# Antibody Fv variants against an ArsR/SmtB family metalloregulator

The target is a metalloregulator ArsR/SmtB family transcription factor from Actinomycetota.

Target sequence: MPENVERRPRRVGARSAPALAAEGRPQIHRVKAEFFRAIGHPVRVRILELLRDGERSVGDLQAALTIDSSGTSQHLGALRKQGLLESRREGTSVYYRVKDPRTFQLLEVARQILTGHFEDHQAILGELSRTEPSSPRGKDGK

Starting Fv, numbered sequentially along each chain: VH: QVQLQESGPGLVKPSQTLSLTCSFSGFSLSTSGVVVGWIRQPSGKGLEWLAHIINLDNKDYNPSLKSRLTISKDTSKNQVSLKITSVTAADTAVYFCAHSGHWPYSFQYWGQGTLVTVSS VL: DIQMTQSTSSLSASVGDRVTITCRASQSIGYDFNWYQQKPGKAVKLLIYYALILRSGVPSRFSGSGSGTDYTLTISSLQQEDFATYFCQQGYDPPLTFGQGTKLEIK

All structures and changes in binding described here are computed predictions, untested by measurement.

## Heavy-chain p.His102Arg

The predicted effect of heavy-chain p.His102Arg, in CDR-H3, is positive. Like histidine, arginine rests against target Gly54 and forms a backbone hydrogen bond with Glu55. It also reaches target Asp53 and Arg56 and makes a salt bridge to Asp60, which probably outweighs the nearby positive charge of Arg56. The swap is carried forward.

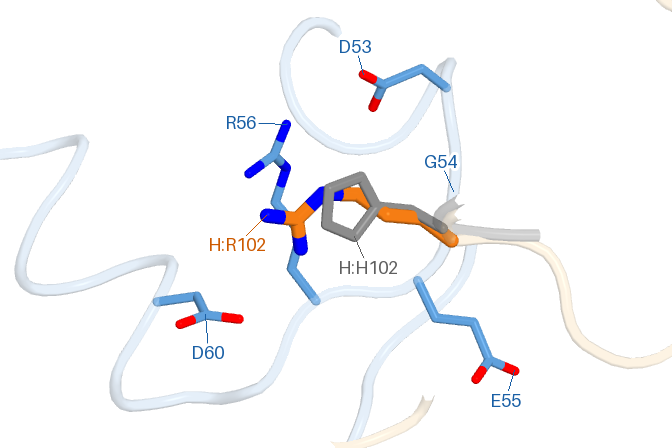
Heavy-chain p.His102Arg, with the old side chain gray, the new one orange, and target Asp53 to Arg56 and Asp60 blue. In every panel, a dashed line is a polar contact in that particular model; only those that persist from model to model count as bonds in the text.

## Heavy-chain p.Gly101Arg / light-chain p.Ile53Leu

Adding heavy-chain p.Gly101Arg / light-chain p.Ile53Leu gives higher predicted affinity. Glycine has no steady contact, whereas heavy-chain Arg101 hydrogen-bonds to the target Glu55 backbone, despite lying near Arg56. Light-chain Leu53 covers target Pro101 and Phe104, as isoleucine does.

The pose shifts: heavy-chain Arg102 leaves target Asp53 and Gly54, forms a salt bridge with Glu55 and approaches Arg88, while heavy-chain Ser32 meets target Tyr95. Neither swap can take sole credit, and both join the best design so far.

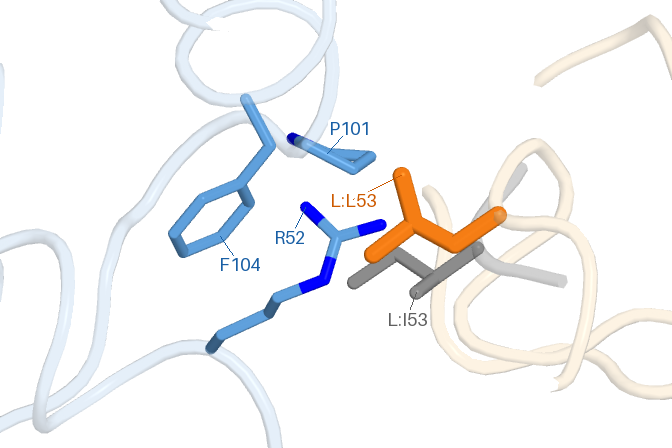
Light-chain p.Ile53Leu beside target Arg52, Pro101 and Phe104.

## Light-chain p.Tyr31Phe

Predicted affinity is essentially unchanged by light-chain p.Tyr31Phe. This CDR-L1 ring still lies against target Asp100 and Pro101, but without its hydroxyl it loses the hydrogen bond to target Arg102. That bond appears to contribute little. Tyrosine stays.

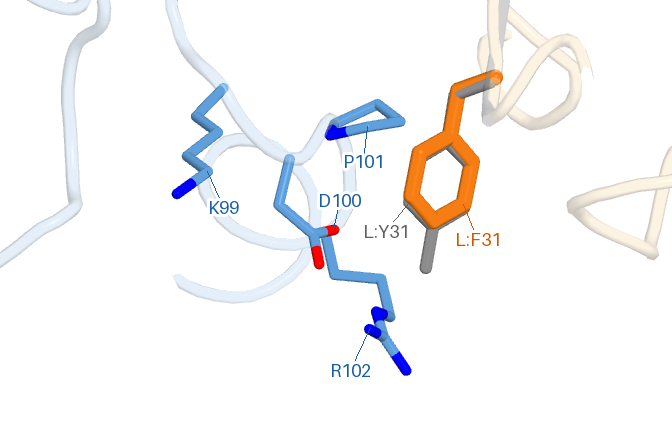
Light-chain p.Tyr31Phe with target Lys99 to Arg102.

## Heavy-chain p.Trp103Arg / light-chain p.Leu52Phe

With heavy-chain p.Trp103Arg / light-chain p.Leu52Phe, predicted affinity is much lower. The CDR-H3 tryptophan spreads across target Glu55, Glu86, Ser87, Arg88, Tyr96 and Arg97. In this design, arginine makes only a backbone hydrogen bond with Glu55 and a contact with the similarly charged Arg97. Light-chain Phe52 keeps leucine's contacts with target Pro101 and Gln105 and adds target Arg102.

Lost packing with no salt bridge in return may be the cost, though the bulkier phenylalanine could also be responsible. The pair is dropped.

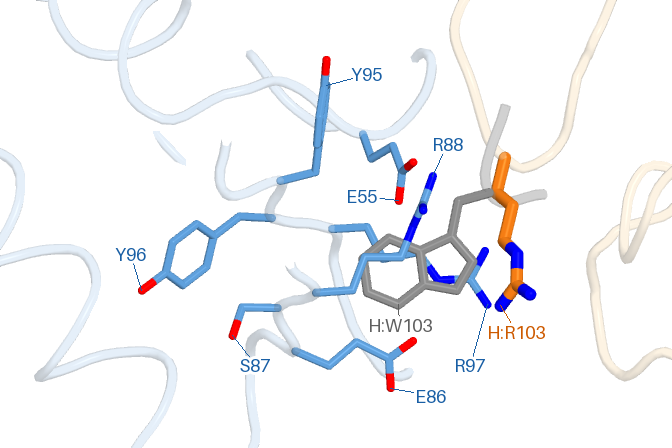
Heavy-chain p.Trp103Arg among target Glu55, Glu86, Arg88 and Arg97.

## Heavy-chain p.Arg102Lys / light-chain p.Tyr50Asn

Heavy-chain p.Arg102Lys / light-chain p.Tyr50Asn has a negative predicted effect. Lysine keeps arginine's salt bridge to target Glu90 but loses both the salt bridge and the backbone bond to Glu55. In CDR-L2, asparagine still touches target Pro101 but lacks tyrosine's hydrogen bonds to the Val98 and Lys99 backbone. Both replacements are shorter, so either may lack the necessary reach. Neither is kept.

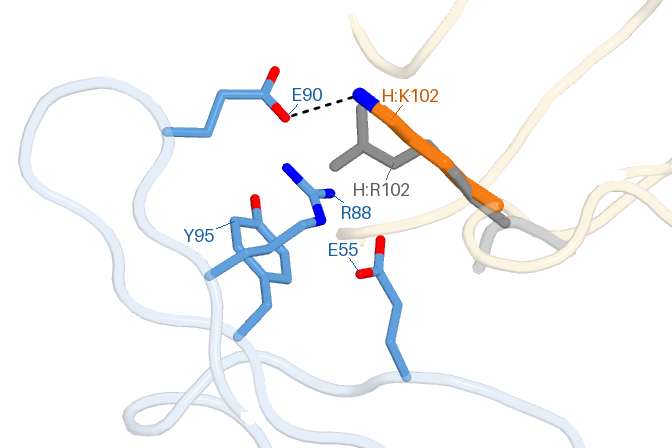
Heavy-chain p.Arg102Lys with target Glu55, Arg88, Glu90 and Tyr95.

## Heavy-chain p.Arg101Asn / light-chain p.Tyr50Asn

The design carrying heavy-chain p.Arg101Asn / light-chain p.Tyr50Asn has lower predicted affinity than the best design so far. Heavy-chain Asn101 bonds to the target backbone at Asp53 instead of Glu55, and heavy-chain Arg102 loses its salt bridge to Glu55. Light-chain Asn50 again misses target Val98 and Lys99. The repeated loss suggests that tyrosine matters, without isolating it, and both swaps are set aside.

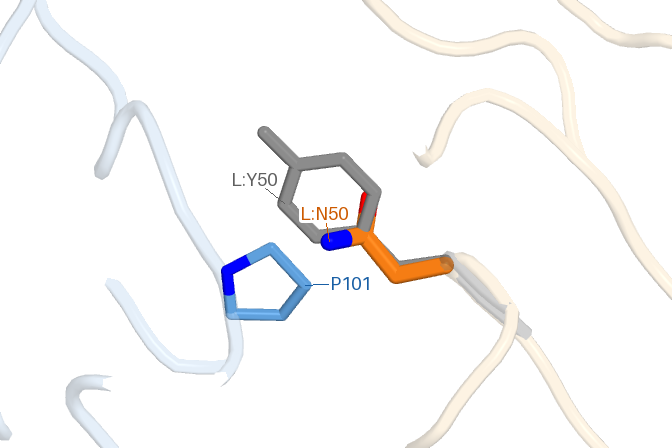
Light-chain p.Tyr50Asn beside target Pro101, with the old binder laid onto the new pose.

## Heavy-chain p.Arg101Ser / light-chain p.Leu52Val

For heavy-chain p.Arg101Ser / light-chain p.Leu52Val, the predicted effect is negative. Serine gives up the bond to the target Glu55 backbone and finds no steady substitute. Valine retains contact with target Pro101 and Gln105, even adding a hydrogen bond from its backbone to Gln105, but light-chain Tyr50 loses its bond to target Lys99. Either swap could account for the decline, and neither is carried forward.

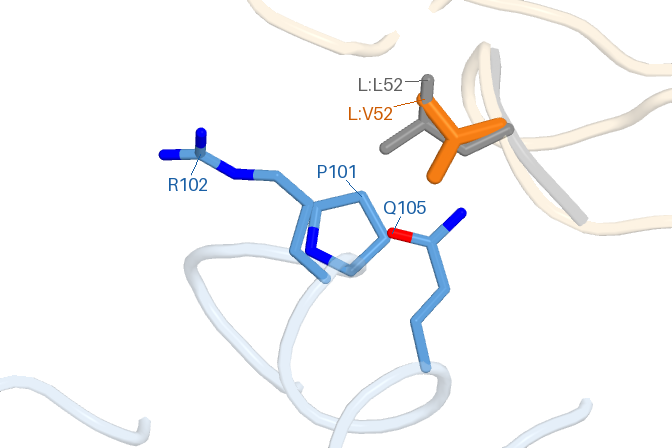
Light-chain p.Leu52Val with target Pro101, Arg102 and Gln105.

## Heavy-chain p.Arg102His / light-chain p.Asp32Arg

Predicted affinity is far lower after heavy-chain p.Arg102His / light-chain p.Asp32Arg. Histidine contacts target Gly54, Glu55 and Arg56 but forfeits the salt bridges to Glu55 and Glu90. The charge reversal in CDR-L1 replaces a salt bridge to target Arg97 with likely repulsion. Light-chain Arg32 does pair with target Glu86, but heavy-chain Trp103 loses contact with that residue. Poorer charge matching at either position is a plausible cause, and the design is discarded.

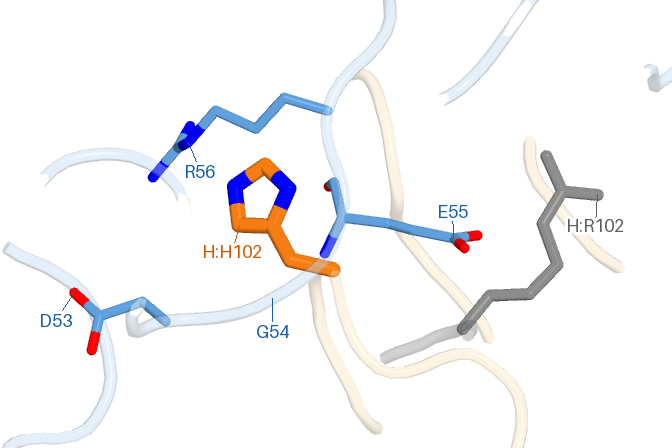
Heavy-chain p.Arg102His near target Asp53 to Arg56, with the old binder laid onto the new pose.

## Light-chain p.Leu52Asn

On its own, light-chain p.Leu52Asn has a strongly negative predicted effect. This CDR-L2 leucine sits against Pro101 and Gln105 on a target helix, while asparagine reaches only Pro101. The two side chains are similar in size, so the helix face probably favors a nonpolar partner over an amide that finds no hydrogen bond there. Leucine is retained.

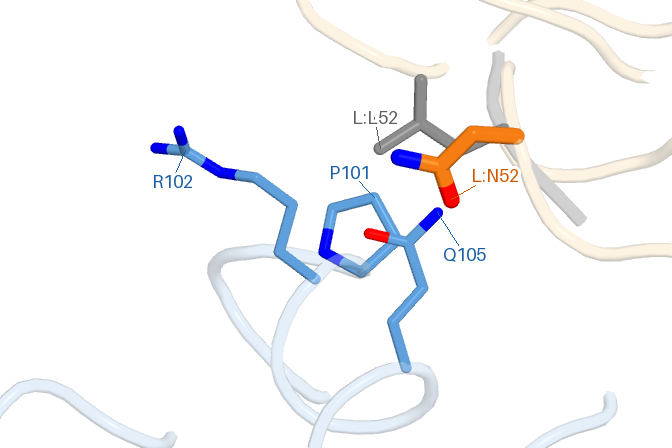
Light-chain p.Leu52Asn facing target Pro101, Arg102 and Gln105.

## Heavy-chain p.Asn58His / light-chain p.Leu53Gly

Combining heavy-chain p.Asn58His / light-chain p.Leu53Gly lowers predicted affinity. Histidine loses the CDR-H2 hydrogen bond to target Glu90, and glycine gives up the hydrophobic contact with target Pro101 and Phe104. Light-chain Tyr31 and Tyr49 also lose hydrogen bonds to the target. Since both edited positions disengage, their costs cannot be separated. The best design so far stands.

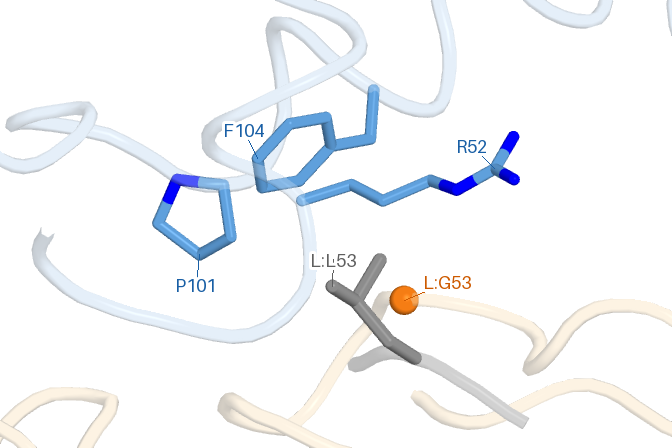
Light-chain p.Leu53Gly with target Arg52, Pro101 and Phe104.

## Light-chain p.Tyr50Gly

Light-chain p.Tyr50Gly leaves predicted affinity much lower. Glycine only grazes target Pro101, and the hydrogen bonds to the Val98 and Lys99 backbone disappear. This single swap isolates the tyrosine, whose value probably comes from combining a broad ring with a hydroxyl that reaches the target backbone. Tyrosine remains.

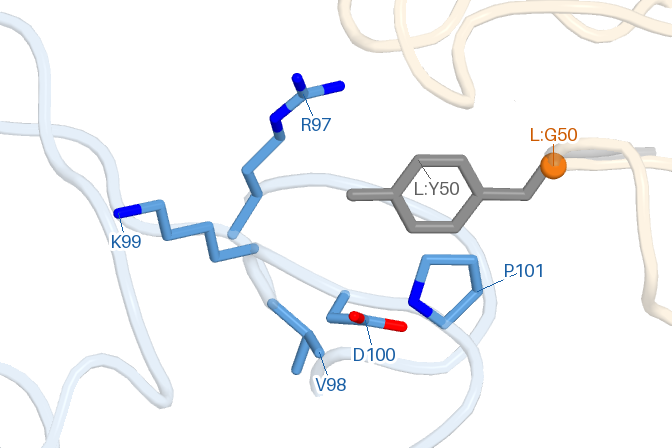
Light-chain p.Tyr50Gly alongside target Arg97 to Pro101.

## Heavy-chain p.Arg102Tyr / light-chain p.Tyr50Lys

The predicted effect of heavy-chain p.Arg102Tyr / light-chain p.Tyr50Lys is strongly negative. Heavy-chain Tyr102 lies along target Asp53, Gly54 and Arg56 and keeps the backbone bond with Glu55, but cannot form arginine's salt bridges. Light-chain Lys50 loses the bonds to target Val98 and Lys99 and brings a positive charge near Arg97. The pose also shifts, breaking hydrogen bonds from heavy-chain Asn58 and Arg101. Both swaps may contribute, and neither is adopted.

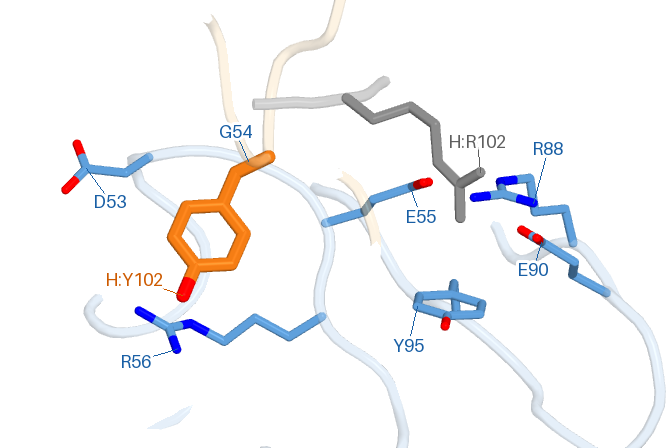
Heavy-chain p.Arg102Tyr with target Asp53 to Arg56, Arg88, Glu90 and Tyr95.

## Heavy-chain p.Val35Gly / p.Trp103Arg

With heavy-chain p.Val35Gly / p.Trp103Arg, predicted affinity is higher. Arginine covers less of the target than tryptophan, but here it forms salt bridges with target Glu55 and Glu86, which may offset lying against Arg88 and Arg97. Heavy-chain Ser32 gains a hydrogen bond to the target Ser57 backbone, and heavy-chain Asn55 gains one to target Tyr95.

Heavy-chain position 35, in CDR-H1, has no steady target contact before or after. Removing its side chain might let the loops settle so that heavy-chain Arg103 makes the salt bridges it lacks in the light-chain Phe52 design, but neither swap is tested alone. Both enter the best design so far.

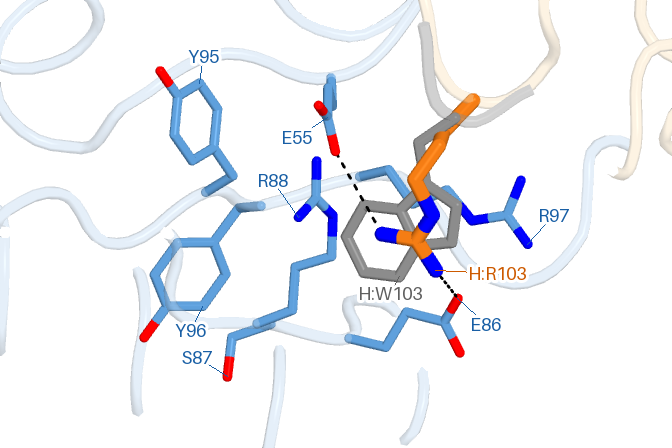
Heavy-chain p.Trp103Arg with target Glu55, Glu86, Arg88, Tyr95 and Arg97.

## Heavy-chain p.Gly33Asp

Heavy-chain p.Gly33Asp has a roughly neutral predicted effect. Glycine only brushes target Glu55 and Tyr95, whereas aspartate forms a salt bridge with Arg56. However, it also approaches the negative charge of target Asp60, and heavy-chain Ser32 and Gln108 lose bonds to the target backbone. The gains and losses appear to cancel, and glycine is kept.

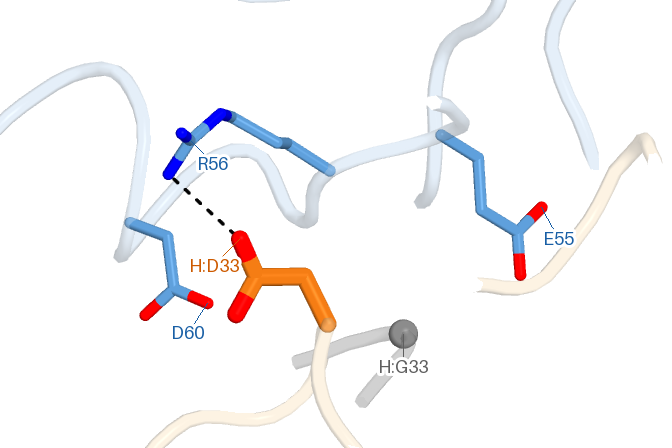
Heavy-chain p.Gly33Asp beside target Glu55, Arg56 and Asp60.

## Heavy-chain p.Thr31Trp

Predicted affinity stays about the same with heavy-chain p.Thr31Trp. Both side chains make only marginal contact with target Asp60, suggesting that extra bulk finds little to engage at this edge of the interface. The swap is left out.

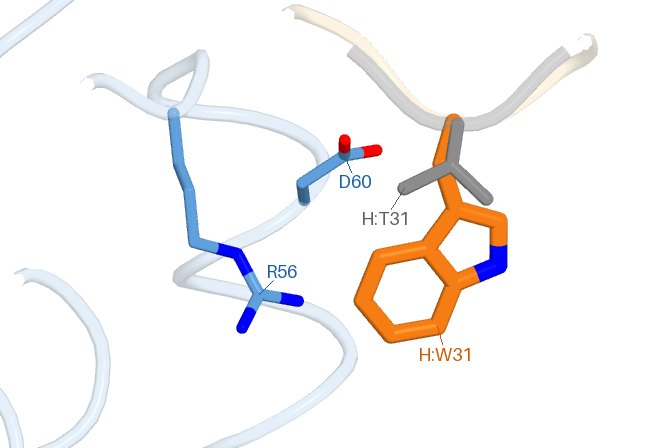
Heavy-chain p.Thr31Trp near target Arg56 and Asp60.

## Heavy-chain p.Val35Gly / p.Gly101Arg / p.His102Arg / p.Trp103Arg / light-chain p.Ile53Leu

These swaps make up the best design overall, whose predicted affinity is much higher than that of the starting Fv and whose interface is modelled with confidence.

Final Fv: VH: QVQLQESGPGLVKPSQTLSLTCSFSGFSLSTSGVGVGWIRQPSGKGLEWLAHIINLDNKDYNPSLKSRLTISKDTSKNQVSLKITSVTAADTAVYFCAHSRRRPYSFQYWGQGTLVTVSS VL: DIQMTQSTSSLSASVGDRVTITCRASQSIGYDFNWYQQKPGKAVKLLIYYALLLRSGVPSRFSGSGSGTDYTLTISSLQQEDFATYFCQQGYDPPLTFGQGTKLEIK

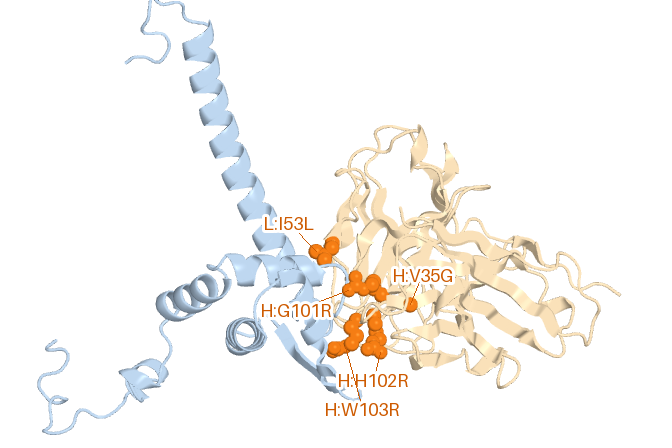
The final complex, with the target pale blue, the binder pale orange, and side chains that differ from the start as orange spheres.

## What this target wants from a binder

In CDR-H3, the predictions favor long, positive side chains that reach acidic partners. Heavy-chain Arg102 pairs with target Glu55 and Glu90 and has the support of a single swap. Heavy-chain Arg101 bonds to the target backbone at Gly54 and Glu55, and heavy-chain Arg103 pairs with target Glu55 and Glu86. These two are supported only in combination, so they are best kept with light-chain Leu53 and heavy-chain Gly35, respectively.

Around target Pro101, the predictions favor aromatic and aliphatic side chains. Light-chain Tyr50 and Leu52 have the clearest support, while light-chain Leu53 extends the nonpolar contact to target Phe104. Either tyrosine or phenylalanine serves at light-chain position 31. Light-chain Asp32 appears to suit target Arg97, although it is never varied alone.

The predictions argue against shrinking light-chain Tyr50 or putting a polar amide at light-chain position 52. Paired swaps also caution against removing the light-chain Leu53 side chain, or placing positive charge near target Arg97 from light-chain positions 32 or 50. Extra bulk at heavy-chain position 31 and negative charge at heavy-chain position 33 bring no predicted gain.